# Tuning a nanobody against an antibiotic acetyltransferase

The target is an antibiotic acetyltransferase from Nibribacter ruber, possibly just one domain of the full protein.

Target sequence: MAGEDPDIFSKGDIVIGNDVWIGAHSIVLSGVTIGNGAIIGANSVVTKDLPPYSIAVGTPAKVIKYRFEPEIIEKLQQIQWWNWDKDKFNKNRQLFQGKLTTDKLDTLV

The site combines strands carrying Ile55, Val57, Ile64 and Lys65, loops carrying Asp19, Trp21 and Arg67, and a hydrophobic helical patch that includes Leu76, Trp81, Leu95 and Phe96. Our binder is a 122-residue nanobody, numbered sequentially rather than by an antibody scheme.

Starting nanobody: QVQLQESGGGLVQAGGSLRLSCAASGTISSIYITGWYRQAPGKERELVAGIFDDGYTFYADSVKGRFTISRDNAKNTVYLQMNSLKPEDTAVYYCAVLEYGFLTPSDVKEYWGQGTQVTVSS

Folding the sequences together gives this model.
Amino acid sequence: MAGEDPDIFSKGDIVIGNDVWIGAHSIVLSGVTIGNGAIIGANSVVTKDLPPYSIAVGTPAKVIKYRFEPEIIEKLQQIQWWNWDKDKFNKNRQLFQGKLTTDKLDTLV
Amino acid sequence: QVQLQESGGGLVQAGGSLRLSCAASGTISSIYITGWYRQAPGKERELVAGIFDDGYTFYADSVKGRFTISRDNAKNTVYLQMNSLKPEDTAVYYCAVLEYGFLTPSDVKEYWGQGTQVTVSS
Repeated sequence: MAGEDPDIFSKGDIVIGNDVWIGAHSIVLSGVTIGNGAIIGANSVVTKDLPPYSIAVGTPAKVIKYRFEPEIIEKLQQIQWWNWDKDKFNKNRQLFQGKLTTDKLDTLV
Repeated sequence: QVQLQESGGGLVQAGGSLRLSCAASGTISSIYITGWYRQAPGKERELVAGIFDDGYTFYADSVKGRFTISRDNAKNTVYLQMNSLKPEDTAVYYCAVLEYGFLTPSDVKEYWGQGTQVTVSS
């Protein structure tokens, strides 16, 4: 093995964003960043970065769709609900209840 | 609670066809994927095909052009039409549903059937 022995097969750290769901028996390779809200289907091998709120499946994993419309994804990235304090969370519980809609995002307090 | 029942497996000669069915019972949200996976002896389980609630379909490269996934909304059933079968397609085939319409990952739900055997003889 060459002089960079422990890392010769590594492309760096794995970075997993907030709100990521990873299906059973999936593998994420080194150096990959998985964006906030991404869903990785079962038995997938993730070899490249995944955008926020993408749905990726397969070996190698490929983005097949997005969880939400682009406008909703943009708003979720701006509000960063995972950083909310308890009061803001409690005032906006409807965001986490049931289907996500633009109306819920437009009425945040 | 969602329960999935696969059917349609069996023994078939190479070049033949089978149609698998995945019947869902219970209430599924309006945003979900139904997928077919397969596991051959000694191999890892792999994705075969999937269909979204809106009808968008996707396939593993190994089955493109030979397999077709479809849905009958009146029967809450997803089908996998398997044509031009090869011995390499021999596996237990599993149906799965992934619900993902809610915001947080704790609300993502995954349901699996018990599997149906497909054996393709040469």

All structures and binding effects here are computed predictions, not measurements. Each mutant alters the nanobody and is compared with the baseline, the best design so far, which begins as the starting sequence.

## Mutant 1

How would you classify binding after Phe58 to Gln and Phe102 to Ile: increased, decreased or unchanged?

Prediction: Sharply decreased. In the baseline, CDR2's Phe58 rests on target Val57 and Ile64, while CDR3's Phe102 lies against target Gly98 and Lys99. The mutant has no reliable pose. Polar glutamine may suit that greasy strand surface poorly, but either mutation could be responsible.

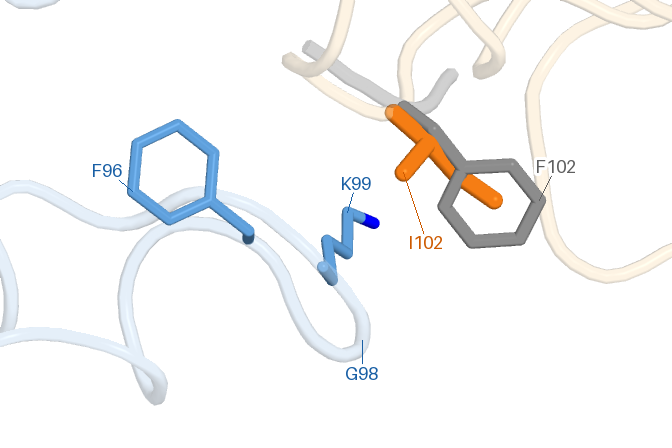
Phe102 to Ile near target Phe96, Gly98 and Lys99, with the old side chain gray, the new one orange and target residues blue. These views use one predicted model apiece and draw its polar contacts as dashes; the text counts only contacts that most of the models share.

## Mutant 2

Do Asp54 to Asn and Tyr56 to Trp improve binding over the baseline?

Prediction: No, binding declines. In CDR2, neutral asparagine gives up Asp54's salt bridge to target Lys65, and tryptophan only grazes the target, much as tyrosine does. Binder Phe52 also leaves target Ile55. The lost charge pair is a plausible cause.

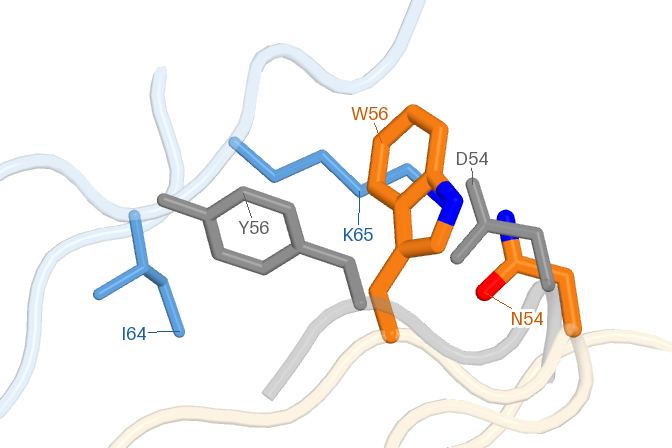
Tyr56 to Trp and Asp54 to Asn beside target Ile64 and Lys65.

## Mutant 3

What happens to binding with Phe52 to Trp and Pro105 to Ile?

Prediction: It gets weaker. In CDR3, Ile105 extends proline's contact with target Asp19 to Val20 and Trp21 and adds a backbone hydrogen bond to Asp19. But CDR2's Trp52 loses target Ile55, and binder Phe102 and Leu103 shed some packing. Those losses may outweigh the gains.

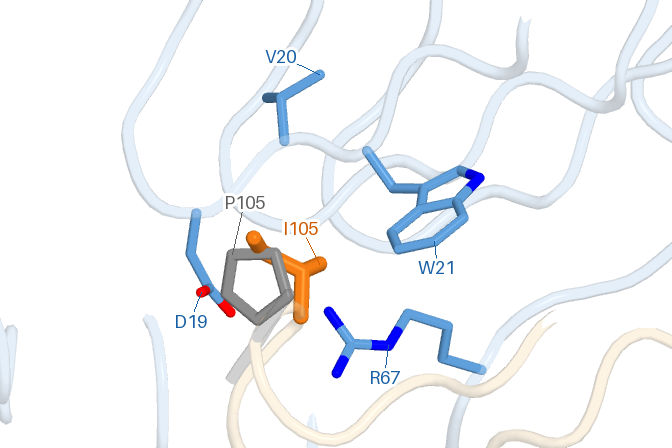
Pro105 to Ile with target Asp19, Val20, Trp21 and Arg67.

## Mutant 4

Is binding increased, decreased or unchanged by Tyr56 to Ser and Phe102 to Pro?

Prediction: Essentially unchanged, so the baseline stays. Position 56 hardly touches the target either way. Pro102 keeps target Gly98 but gives up Lys99 and a backbone hydrogen bond to Arg67. Neither aromatic ring appears essential.

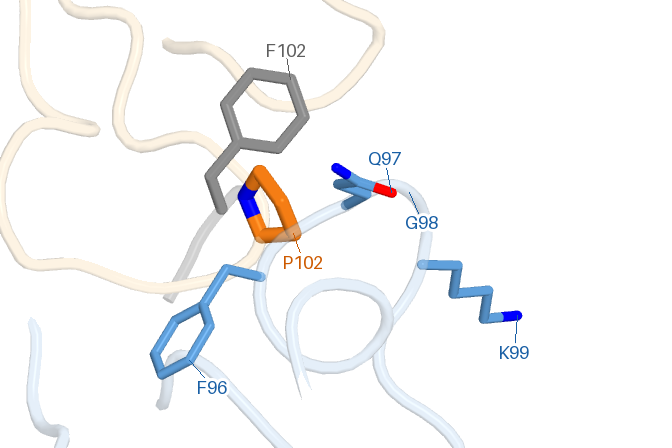
Phe102 to Pro near target Phe96, Gln97, Gly98 and Lys99.

## Mutant 5

Compared with the baseline, do Asp54 to Asn and Thr104 to Val bind better?

Prediction: No, binding declines steeply. The salt bridge to target Lys65 disappears again, while CDR3's Val104 sits against target Trp81 and Phe96 just as threonine does. Losing the charge, and perhaps threonine's hydroxyl, could matter, but the contacts don't explain so large a drop.

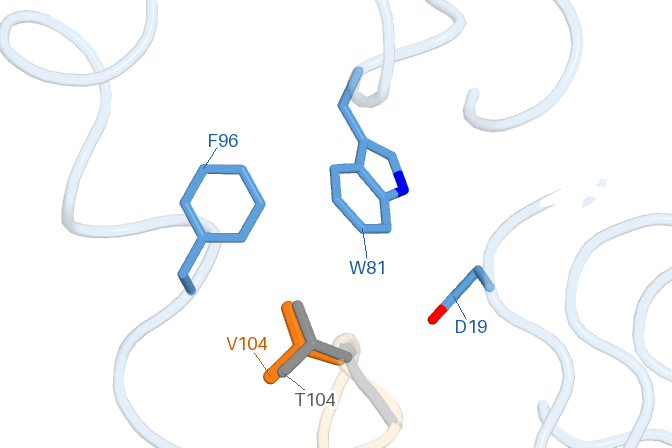
Thr104 to Val with target Asp19, Trp81 and Phe96.

## Mutant 6

What if we go with Ile31 to Leu and Tyr100 to His?

Prediction: Binding weakens. In CDR1, Leu31 reaches target Lys99, where isoleucine has no steady contact, though binder Phe102 loses that lysine. CDR3's His100 keeps target Ile39 and Ile55 and adds a backbone hydrogen bond to Arg67. Its smaller, more polar ring may cover the isoleucines less well.

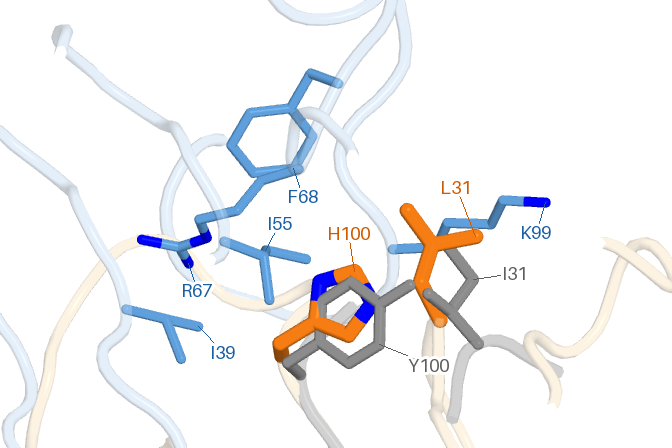
Tyr100 to His and Ile31 to Leu with target Ile39, Ile55, Arg67, Phe68 and Lys99.

## Mutant 7

Do Phe58 to Val and Leu103 to Val increase binding, decrease it or leave it unchanged?

Prediction: They decrease it greatly. In the baseline, CDR3's Leu103 nestles among target Phe68, Leu76, Trp81, Leu95 and Phe96, its backbone hydrogen-bonded to Arg67. No dependable pose emerges for the mutant. Valine is probably too short for this pocket, for Phe58's strand patch, or for both.

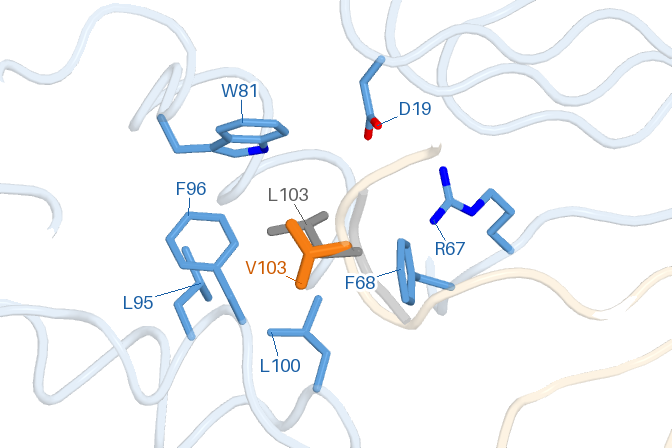
Leu103 to Val among target Arg67, Phe68, Trp81, Leu95 and Phe96.

## Mutant 8

Is binding improved by Tyr56 to Asn and Leu98 to Gly?

Prediction: No, it is far weaker, and the pose is uncertain. Glycine removes the CDR3 side chain that leans on target Trp21 and may also loosen the loop. Since position 56 accepts serine in mutant 4, Leu98 is the likelier loss.

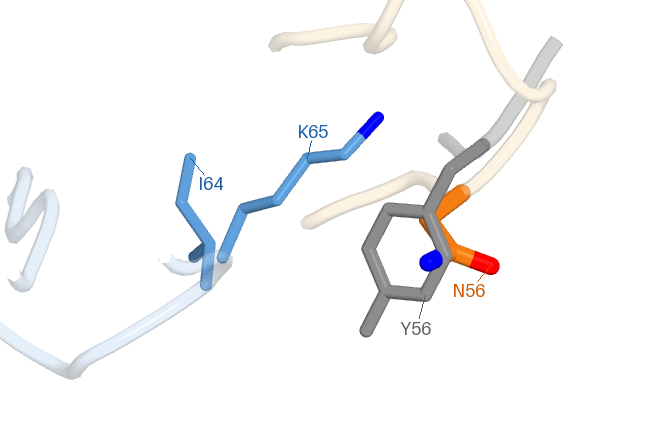
Tyr56 to Asn beside target Ile64 and Lys65.

## Mutant 9

How does binding respond to Phe58 to Leu and Glu110 to Ile?

Prediction: It gets much weaker. The mutations replace Phe58's ring on target Val57 and Ile64 and CDR3's glutamate against target Trp21. As with the earlier Phe58 replacements, no trustworthy pose results. This suggests a need for the flat aromatic ring, although it never changes alone.

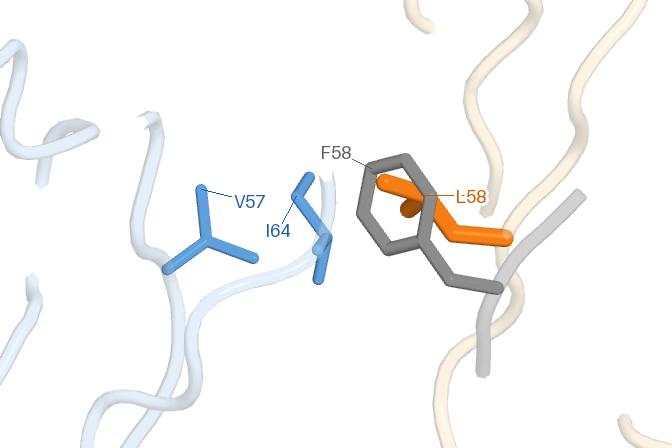
Phe58 to Leu by target Val57 and Ile64.

## Mutant 10

How would you classify the effect of Val108 to Leu and Glu110 to Val on binding?

Prediction: Decreased. Both CDR3 positions stay on target Trp21, and Leu108 also reaches Ile39. However, binder Tyr100 loses Ile39, and framework Arg45 loses a hydrogen bond to target Asn43. The longer leucine may displace a neighbor more than it fills a gap.

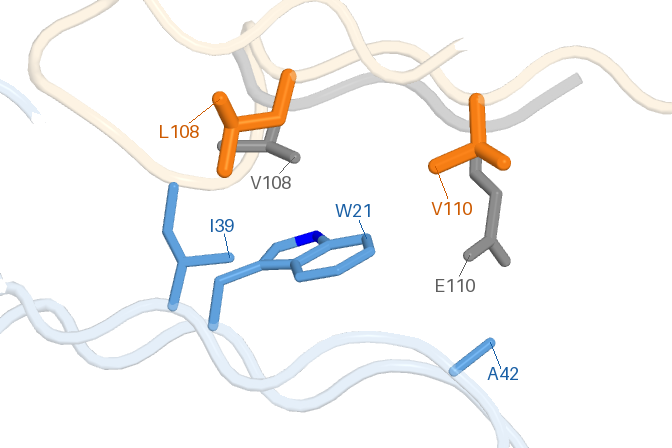
Val108 to Leu and Glu110 to Val near target Trp21, Ile39 and Ala42.

## Mutant 11

Does the version with Leu98 to Trp and Leu103 to Arg bind better than the baseline?

Prediction: No, binding falls a long way. Trp98 trades target Trp21 for Gly41 and Val57. Arg103 abandons the pocket and only brushes target Phe96, while binder Phe102 moves onto target Phe68 and Leu76. The cost of burying a charge probably contributes to this rearrangement.

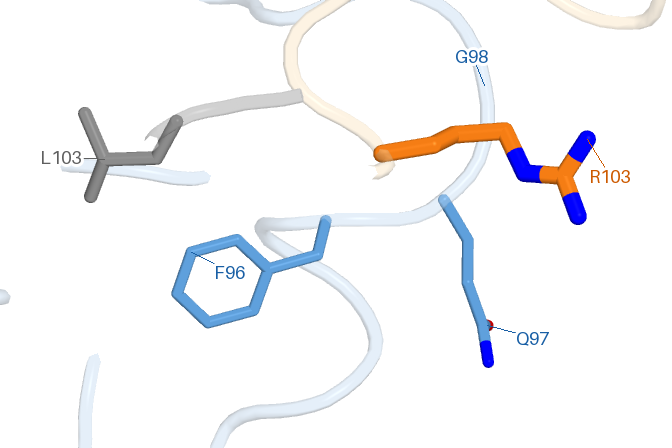
Leu103 to Arg near target Phe96, Gln97 and Gly98, with the old binder laid onto the new pose.

## Mutant 12

What happens if we try Asp54 to Glu and Leu103 to Met?

Prediction: Binding gets weaker. Glu54 preserves the salt bridge to target Lys65, and Met103 stays in the pocket, exchanging target Phe68 for Leu100. Both keep their chemistry but are longer and more flexible, so shape may matter too.

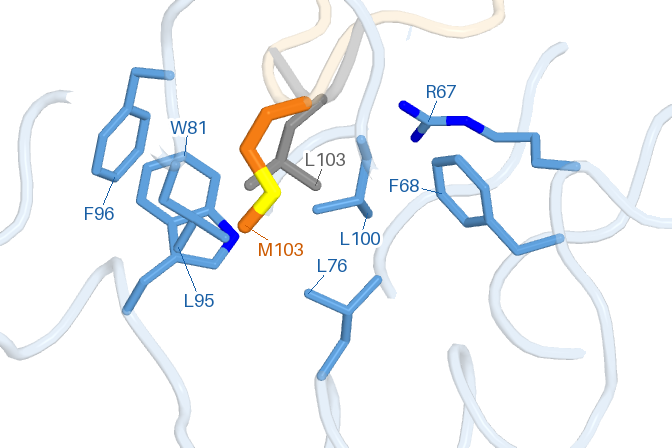
Leu103 to Met among target Phe68, Leu76, Trp81, Leu95, Phe96 and Leu100.

## Mutant 13

With Phe52 to Trp and Val108 to Ile, is binding increased, decreased or unchanged?

Prediction: Greatly decreased. Trp52 again holds target Ile64 and Lys65 but loses Ile55, while Ile108 adds target Ile39 to its Trp21 contact. Extra bulk may fit poorly, though these modest shifts don't account for the size of the fall.

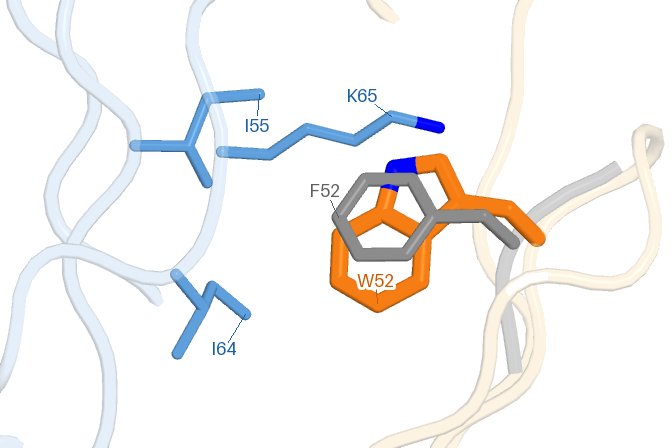
Phe52 to Trp with target Ile55, Ile64 and Lys65.

## Mutant 14

Do Ile31 to Tyr and Pro105 to Ser improve on the baseline's binding?

Prediction: Yes, binding improves, and this becomes the new baseline. Tyr31 reaches target Lys99. Ser105 touches target Trp21 and hydrogen-bonds to Asp19 through both backbone and side chain, which proline cannot do. Binder Gly101 gains a backbone hydrogen bond with target Leu100, while binder Phe52 and Leu103 lose some packing.

Leu31 and Ile105 make similar contacts in mutants 6 and 3, so serine's hydroxyl is an appealing explanation, but it isn't tested alone.

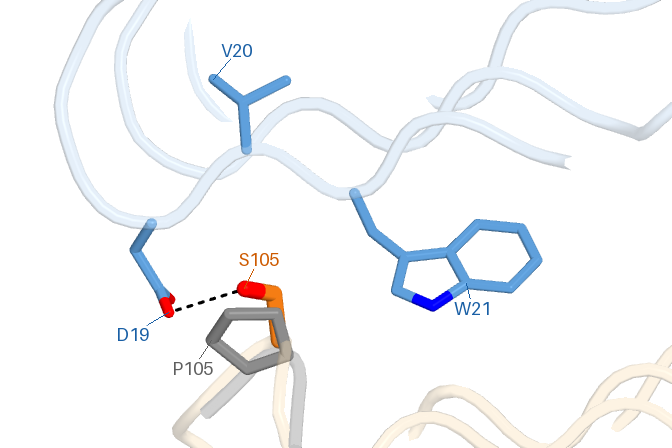
Pro105 to Ser with target Asp19, Val20 and Trp21.

## Mutant 15

What do Gly101 to Tyr and Leu103 to Tyr do to binding?

Prediction: It gets far weaker than the new baseline. CDR3's Tyr101 loses the backbone bond with target Leu100. Tyr103 touches target Phe68 and Leu100 but gives up Leu76, Trp81 and the hydrogen bond to Arg67. The rings may be too bulky for the loop to seat properly.

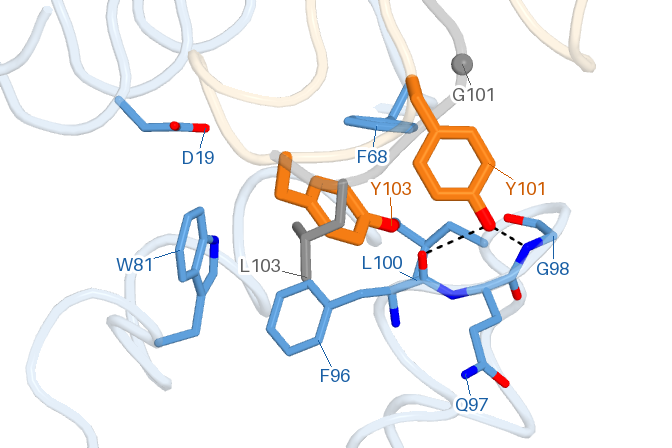
Leu103 to Tyr and Gly101 to Tyr near target Phe68, Trp81, Phe96 and Leu100.

## Mutant 16

Is binding increased, decreased or unchanged with Phe102 to Pro and Thr104 to Gln?

Prediction: Increased, and both mutations are kept. Pro102 stays on target Gly98, and Gln104 keeps threonine's contacts with target Trp81 and Phe96. The backbone bond to target Arg67 shifts from binder position 102 to Tyr100. Binder Tyr56 now hydrogen-bonds to target Ile64's backbone and Phe52 regains target Ile55, though Gly101 loses its bond.

Proline may steady the loop, but mutant 4 also carries it without a gain, so glutamine or the surrounding sequence probably matters too.

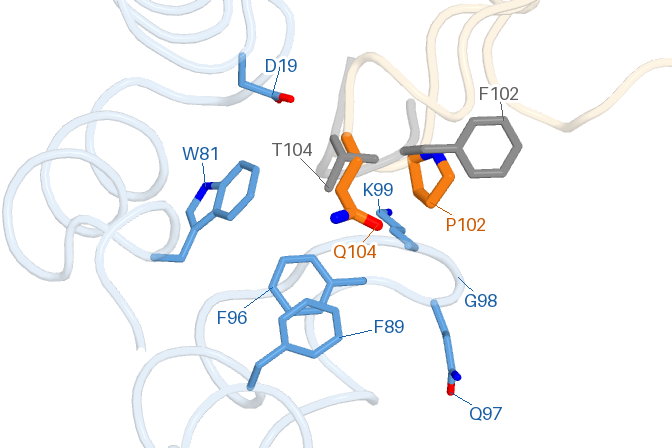
Phe102 to Pro and Thr104 to Gln near target Trp81, Phe96, Gly98 and Lys99.

## What this target wants

The best design is mutant 16, carrying Ile31 to Tyr, Phe102 to Pro, Thr104 to Gln and Pro105 to Ser. It is predicted to bind far better than the starting nanobody, with a confidently modelled interface.

Final nanobody: QVQLQESGGGLVQAGGSLRLSCAASGTISSYYITGWYRQAPGKERELVAGIFDDGYTFYADSVKGRFTISRDNAKNTVYLQMNSLKPEDTAVYYCAVLEYGPLQSSDVKEYWGQGTQVTVSS

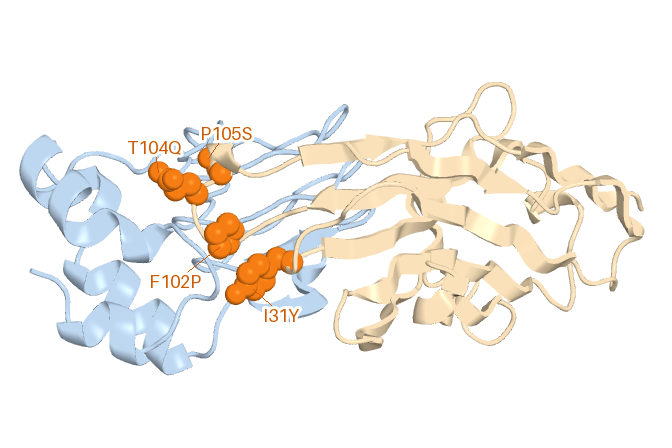
The final complex, with the target pale blue, the binder pale orange and the side chains that differ from the start as orange spheres.

Mutations come in pairs, so preferences at single positions are inferences. In CDR3, the predictions favor leucine at 103 for the target's hydrophobic pocket, Leu98, Val108 and Glu110 around target Trp21, and Tyr100 over target Ile39 and Ile55. They also favor a small hydrogen-bond donor at 105 facing target Asp19, paired with Tyr31 on target Lys99, and Pro102 together with Gln104.

In CDR2, they favor phenylalanines at 52 and 58 on the target's strands and aspartate at 54 opposite target Lys65. The framework completes the interface: Tyr37 and Trp112 meet target Ala42, Arg45 bonds to target Asn43, Leu47 rests on target Val57, and Asp61 pairs with target Lys62.

The predictions argue against shrinking, enlarging or charging Leu103, removing Phe58's ring, neutralizing Asp54, replacing Leu98, or adding bulk at 52, 101 and 108.